The binder, a nanobody, covers a patch of loops and neighbouring strands on a cyclophilin-like domain-containing protein from Enterobacterales. Aromatic and aliphatic side chains sit beside charged ones on this surface. The structures and binding outcomes described here were all computed, and none was measured at the bench.

Target sequence: MKLKITINDNVLTATLNGSQASREFAGLLPLTLQLSDYAGEEKIGDLPARLSTADSPVGSAASKGDIMVFLPWGNLAIFYQAHGYVDGLIPLGRLDEPDALPLQPSSYPARFELAAAASLGSD

Starting nanobody: EVQLQASGGGLVQAGGSLRLSCAASRSLFDFPSMGWYRQAPGKQRELVASIFRDGGTLYPDSVKGRFAISRDNAENTVYLQMNSLKPEDTAVYYCNTIGPYYRYFWGQGTQVTVSS

Backbone model:
Amino acid sequence: MKLKITINDNVLTATLNGSQASREFAGLLPLTLQLSDYAGEEKIGDLPARLSTADSPVGSAASKGDIMVFLPWGNLAIFYQAHGYVDGLIPLGRLDEPDALPLQPSSYPARFELAAAASLGSD
Amino acid sequence: EVQLQASGGGLVQAGGSLRLSCAASRSLFDFPSMGWYRQAPGKQRELVASIFRDGGTLYPDSVKGRFAISRDNAENTVYLQMNSLKPEDTAVYYCNTIGPYYRYFWGQGTQVTVSS
């Protein structure tokens, strides 16, 4: 399942992993989040609903480009650096081009939406 | 500062139950996640249960259905009810919270020993 992420004039794409959490995240879309820098390794924004992680491991490490949810805080996290294993850090998918993520320290709005149905098969 | 104090461990026969308690300072209890971990000799510390401020919980498959975590916000206390205990549950149990920047804060452990 593909996402479009619009940040100002930049358009990024991402691929969800098909877990229950990722499908429920897709069900919240379209969604605009205010993304803030966190720890110099990720951009975070609060999600409006709790995702079910019943079919996910209880935690994970993160790699550059990973899109995750951190259950204790209820936030989406998009990593631009690696981080070691954390309980409650649950993968949802990945940026297709991790280096396209804006890394400015100031927060910015990001609009998440499913790839349009009219783009079926256009991968 | 020691702000997480686990208690309630002991020796129990297989099939038995124990209830662990963790008293926390208000500042640590206000973090979004409280949890229990265990460490058996020669093994890494592993998650047993987490509870979030909104009441959501997280369990690994090894304890799901047997252990229950709960919190008492008025007492700044988290509990772990452990039922149907097995010798494999023998470990030191630690309560924890995960704070800013994914920092794990640990309390003193309490020994749980399950005899066959």

Numbering runs sequentially along each chain, without an antibody scheme. In the starting model, the binder's CDR1 and CDR2 lay around the target's P72, while CDR3 reached across target residues Y38, E42, F70 and D87. Binder framework residues Y37 and L47 also met that D87.

## Trial 1: F52V/Y104F

The binder's F52, in CDR2, rested against the target's R50, L71 and P72. Its Y104, in CDR3, hydrogen-bonded to the side chain and backbone of target D87. With F52V/Y104F the design ranked far worse, and it could not be placed reliably on the target. Valine has much less reach than phenylalanine, and F104 lacks the hydroxyl, so either loss could have mattered.

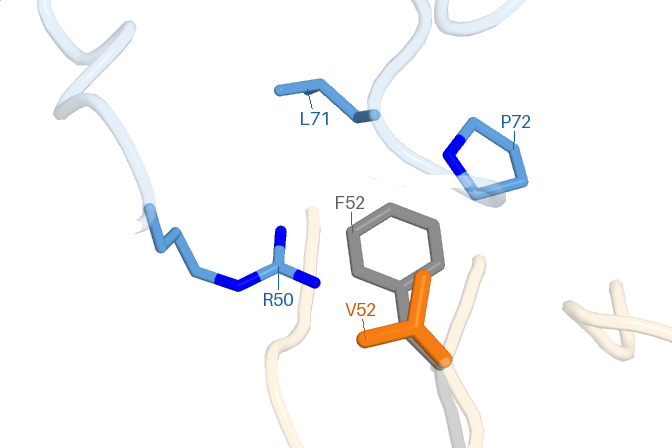
F52V near target R50, L71 and P72, with the variant laid onto the earlier pose, the old side chain in gray, the new one in orange and target residues in blue. In every panel, a dashed line is a polar contact in that particular model; the text goes by what most predictions agree on, which may be fewer bonds.

## Trial 2: F52I/Y101R

F52I changed the same CDR2 ring, while Y101R replaced a CDR3 tyrosine that lay against target Y38 and A39 and made a backbone hydrogen bond to that Y38. Predicted affinity decreased sharply, leaving no dependable model of the complex. Both mutations removed flat aromatic faces, which a branched or a flexible, charged side chain may have replaced poorly.

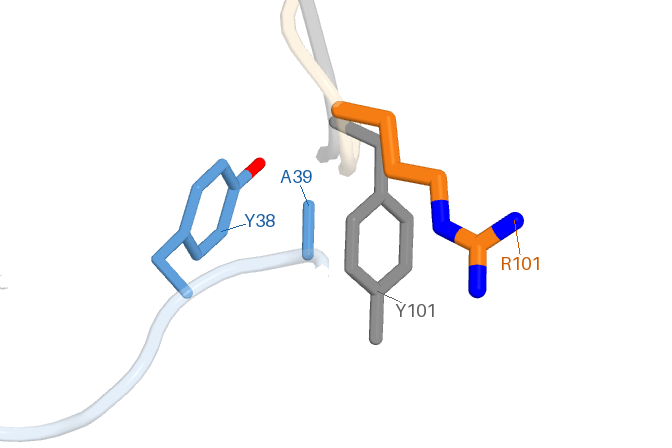
Y101R beside target Y38 and A39.

## Trial 3: P100V/Y102W

In CDR3, P100 only grazed the target's Y38 and W73. Y102 was more deeply engaged, hydrogen-bonding to target E42 and nestling against E42, F70, H83 and V86. Computed binding went far down with P100V/Y102W, and the binding mode became uncertain. Tryptophan may have been too bulky for the site, or losing the proline may have loosened the loop.

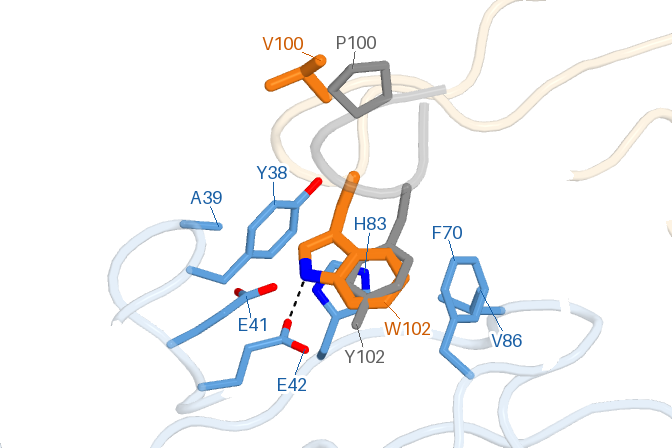
Y102W and P100V with target Y38, A39, E41, E42, F70, H83 and V86.

## Trial 4: L58V/I98F

The binder's L58, in CDR2, touched the target's V58, and I98, in CDR3, just brushed target F70 and D87. L58V/I98F ranked much worse and gave no trustworthy pose. Shortening one side chain could have opened a gap, while the rigid ring on the other could have caused crowding.

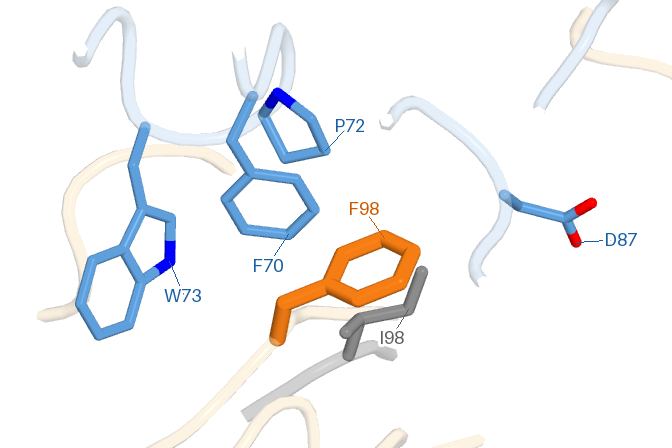
I98F among target F70, P72, W73 and D87.

## Trial 5: S33A/Y102V

S33A removed the hydroxyl of a CDR1 serine lying against target P72, and Y102V replaced the tyrosine that reached target E42. Predicted affinity fell steeply, and the binder found no clear placement. Valine can neither fill a tyrosine's space nor supply its hydrogen bond, making it the likelier cause, though S33A was not tested alone.

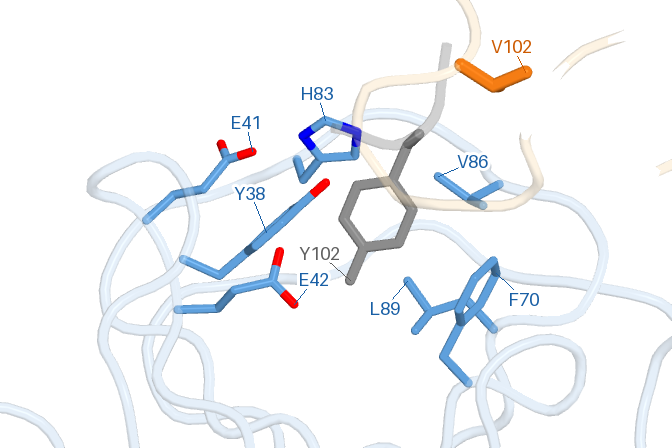
Y102V with target Y38, E41, E42, F70, H83, V86 and L89.

## Trial 6: L58F/Y102F/Y104M

L58F enlarged the binder's contact with target V58. Y102F and Y104M changed the tyrosines that hydrogen-bonded to target E42 and D87, respectively. The combination ranked far worse, with its position on the target unresolved. Two acidic groups lost their hydroxyl partners at once, a plausible cost, but the added bulk in CDR2 could also have contributed.

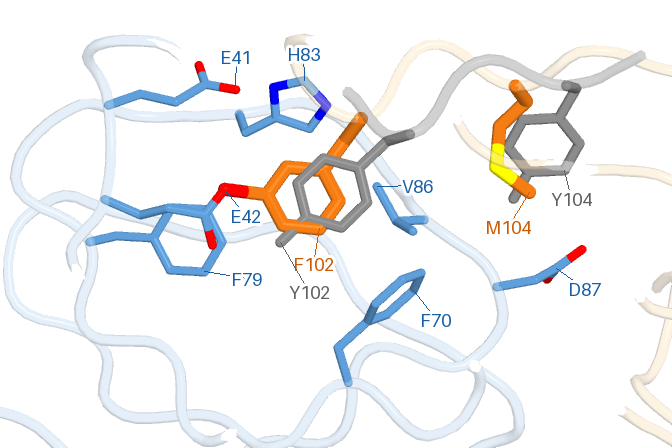
Y102F and Y104M with target E41, E42, F70, F79, H83, V86 and D87.

## Trial 7: F52Y/Y102D/Y104R

F52Y added a hydroxyl to the ring lying on target R50, L71 and P72. Y102D and Y104R put charges in place of the tyrosines facing target E42 and D87. Computed binding dropped heavily, and no convincing complex emerged. Arginine could in principle pair with D87, but aspartate near E42 would bring like charges together while giving up the ring's packing. The starting design remained the best so far.

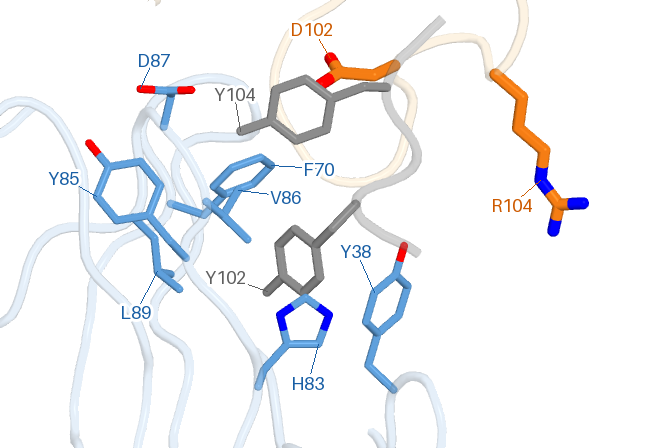
Y102D and Y104R, with the variant laid onto the earlier pose, near target Y38, F70, H83, Y85, V86, D87 and L89.

## Trial 8: P32A/G99L

The binder's P32, in CDR1, sat against target P72 and W73, whereas G99, in CDR3, had no consistent contact with the target. P32A/G99L ranked better and became the best design so far. A32 kept both contacts, and L99 formed no lasting ones, so the contacts do not explain the gain. Replacing proline and glycine changes which backbone shapes are accessible, and either mutation may have helped a loop settle.

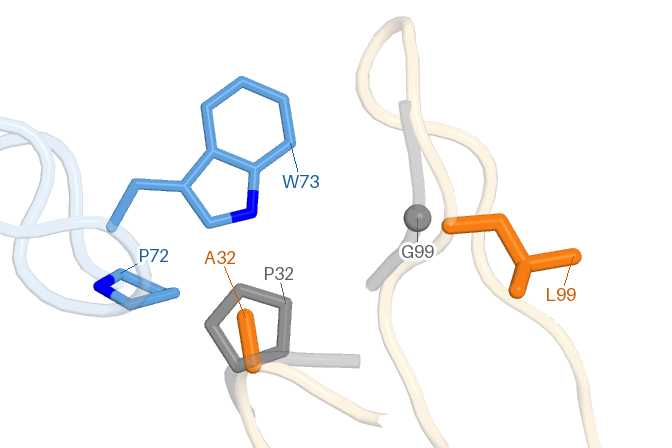
P32A and G99L with target P72 and W73.

## Trial 9: P100E/Y102N/Y104Q

P100E/Y102N/Y104Q altered CDR3 at the proline skimming target Y38 and W73 and at the tyrosines bonded to target E42 and D87. Predicted affinity decreased greatly, and the pose could no longer be trusted. Amides can donate hydrogen bonds, but they offer little of a ring's packing surface. The new glutamate also added negative charge near an already acidic patch.

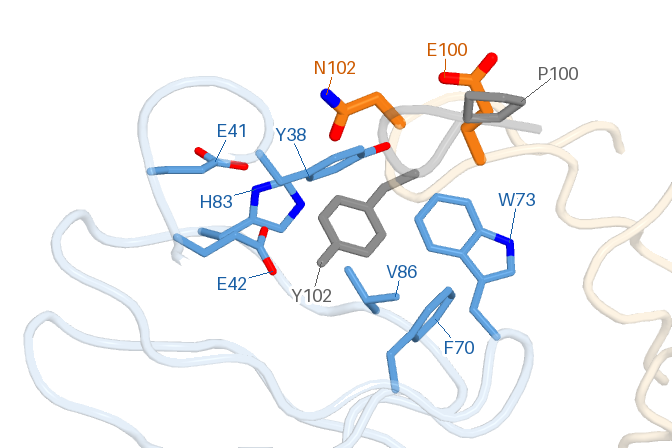
Y102N and P100E with target Y38, E41, E42, F70, W73, H83 and V86.

## Trial 10: Y59F/I98L/P100I

Y59F/I98L/P100I changed binder residues that made only glancing contact: Y59 in CDR2 with target V58, I98 with target F70 and D87, and P100 with target Y38 and W73. The variant ranked far worse and had no reliable placement. Such light contacts hardly account for that. A change in CDR3 shape on losing the proline is one possibility, but the mutations could not be separated here.

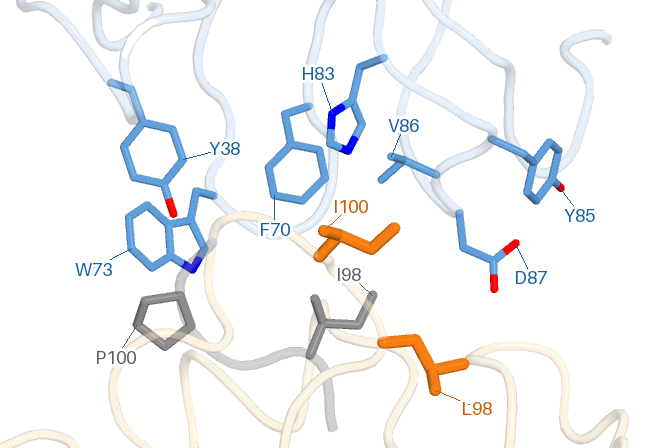
I98L and P100I with target Y38, F70, W73, H83, Y85, V86 and D87.

## Trial 11: G55S/T57V/Y59M

In CDR2, G55 and T57 made no persistent contact with the target, and Y59 only skimmed target V58. Computed binding went up with G55S/T57V/Y59M, and these mutations joined P32A/G99L in the best design so far. S55 and V57 still had no stable contact, and M59 stayed marginal. Any benefit was presumably indirect, perhaps through the shape of CDR2, and cannot be assigned to one mutation.

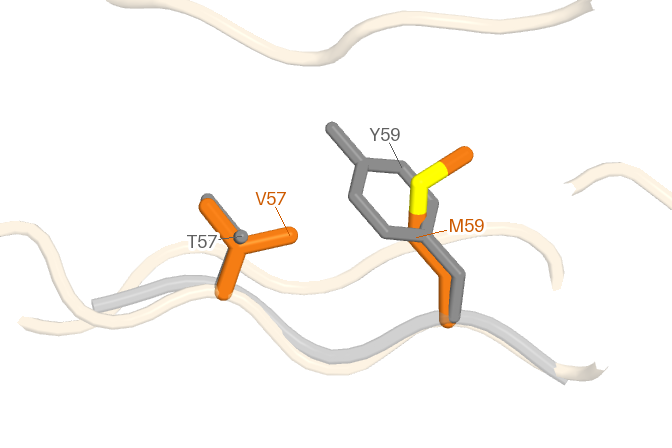
Y59M and T57V, with no target residue close enough to be drawn.

## Trial 12: F52Y/D54S

The binder's F52 still lay on target R50, L71 and P72, and nearby D54 formed a salt bridge with that R50. F52Y/D54S ranked much worse. The binder shifted, bringing Y52 against target W73 and leaving S54 without a regular partner. Binder I98 gained packing on target F70 and P72, but A32 lost P72 and W73, and S33 lost P72. Removing the charge pair, adding a hydroxyl at a largely nonpolar contact, or both may have dislodged CDR2.

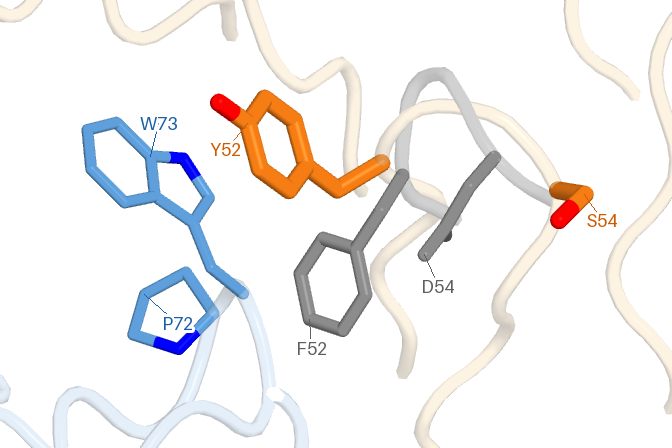
F52Y and D54S near target P72 and W73, with the old binder laid onto the new pose.

## Trial 13: S33R/Y101F

S33R placed a long, charged side chain where serine met target P72. Y101F removed the hydroxyl from the ring lying on target Y38 and A39. Predicted affinity was far lower, with no well-defined pose. Phenylalanine retains both the ring and the backbone needed for the hydrogen bond, so crowding by arginine seems the likelier explanation, although neither mutation was isolated.

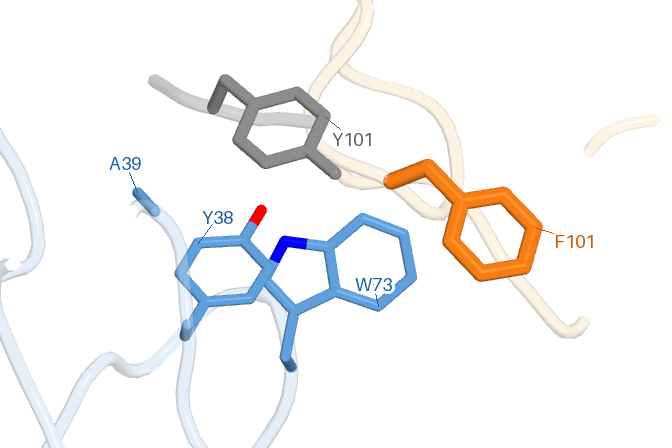
Y101F near target Y38, A39 and W73, with the variant laid onto the earlier pose.

## Trial 14: I98L

By this point, the binder's I98 lightly touched target F70, W73 and D87. With I98L alone, predicted affinity increased, and the mutation was carried forward. L98 settled against target F70 and P72, probably because branching one carbon farther from the backbone suited that nonpolar spot. Binder Y104 lost its hydrogen bonds to target D87, so those were evidently dispensable in this design. The result also suggests that trial 10 suffered from its other mutations or from their combination with I98L, although the background had since changed.

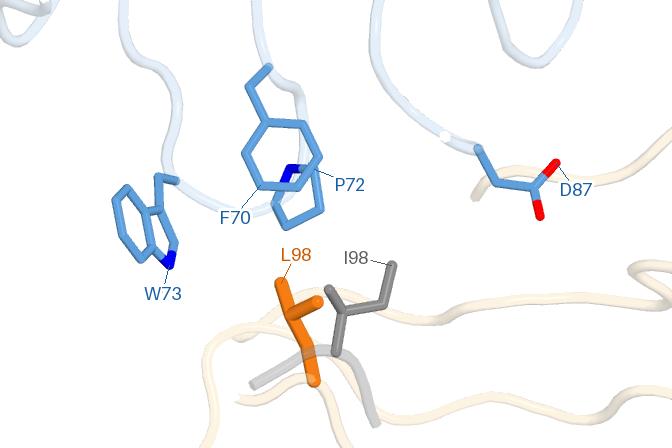
I98L among target F70, P72, W73 and D87.

## Trial 15: F52L/L58F

F52L/L58F exchanged two CDR2 side chains: the phenylalanine now resting on target L71 and P72, and the leucine on target V58. Computed binding went down sharply, and the binder had no credible placement. The overall composition was unchanged, which suggests that these contacts depend on the shape at each position as well as on hydrophobicity.

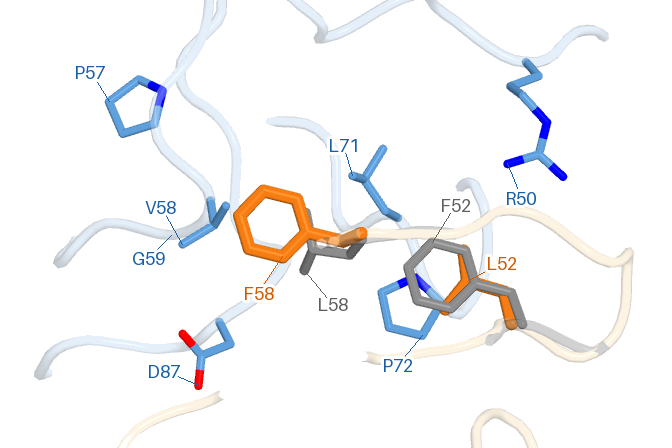
F52L and L58F, with the variant laid onto the earlier pose, near target R50, P57, V58, G59, L71, P72 and D87.

## Trial 16: Y102N

Y102N alone replaced the binder tyrosine that hydrogen-bonded to target E42 and lay against E42, F70, H83 and V86. It ranked far worse. N102 left those partners, instead hydrogen-bonding to target Y38 and W73 and leaning on Y38. Binder Y101 lost its backbone bond and packing with that Y38, and S33 lost target P72. The tyrosine therefore appears to both fill its own site and hold neighbouring contacts in place, consistent with the poor ranking of every variant that replaced it.

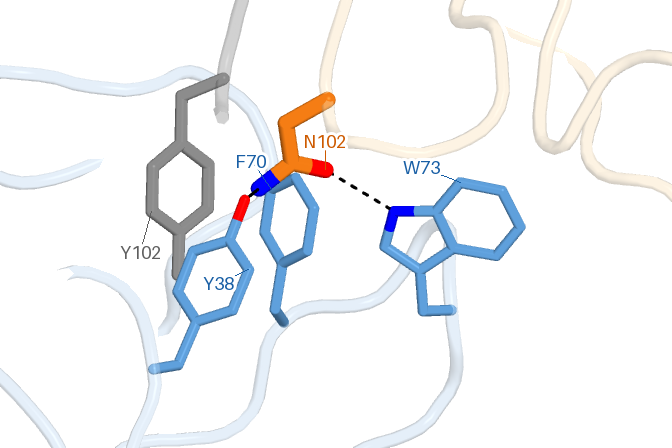
Y102N near target Y38, F70 and W73, with the old binder laid onto the new pose.

## What the target wants from a binder

The best design overall came from trial 14 and carried P32A/G55S/T57V/Y59M/I98L/G99L. It ranked far better than the start, and its interface was modelled with confidence.

Final nanobody: EVQLQASGGGLVQAGGSLRLSCAASRSLFDFASMGWYRQAPGKQRELVASIFRDSGVLMPDSVKGRFAISRDNAENTVYLQMNSLKPEDTAVYYCNTLLPYYRYFWGQGTQVTVSS

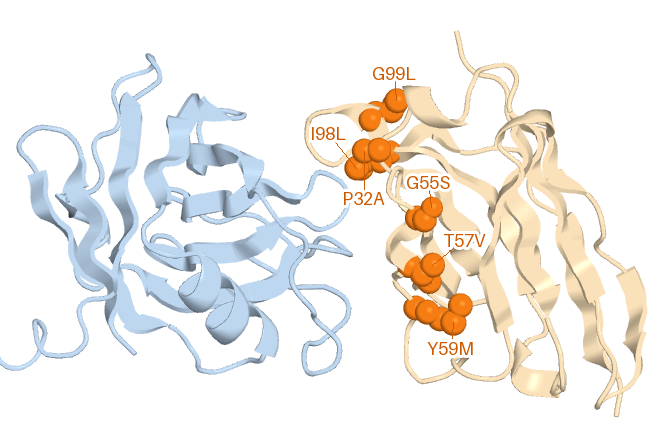
The whole final complex, with the target in pale blue, the binder in pale orange and side chains that differ from the start as orange spheres.

The predictions favor tyrosine at binder position 102, with its ring against target F70, H83 and V86 and a hydrogen bond to E42. They also favor leucine at 98, against target F70 and P72. These are the two preferences supported by single mutations.

The remaining evidence comes from combined mutations and modelled contacts. It favors phenylalanine at binder position 52 on target L71 and P72, aspartate at 54 opposite target R50, and leucine at 58 on target V58. Compact A32 and S33 suit the target's P72, and binder Y101 supplies packing and a backbone hydrogen bond at target Y38. Framework Y37 and L47, never varied, cover target D87, while binder Y104's bonds to it appear optional.

Above all, the predictions argue against replacing the binder's Y102. They also discourage changing its F52 or P100, resizing L58, or adding bulk at 33 or an aromatic ring at 98, though these changes were only tried alongside others. The computed gains came from retaining the aromatic contacts while adjusting side-chain shape and the loop residues around them.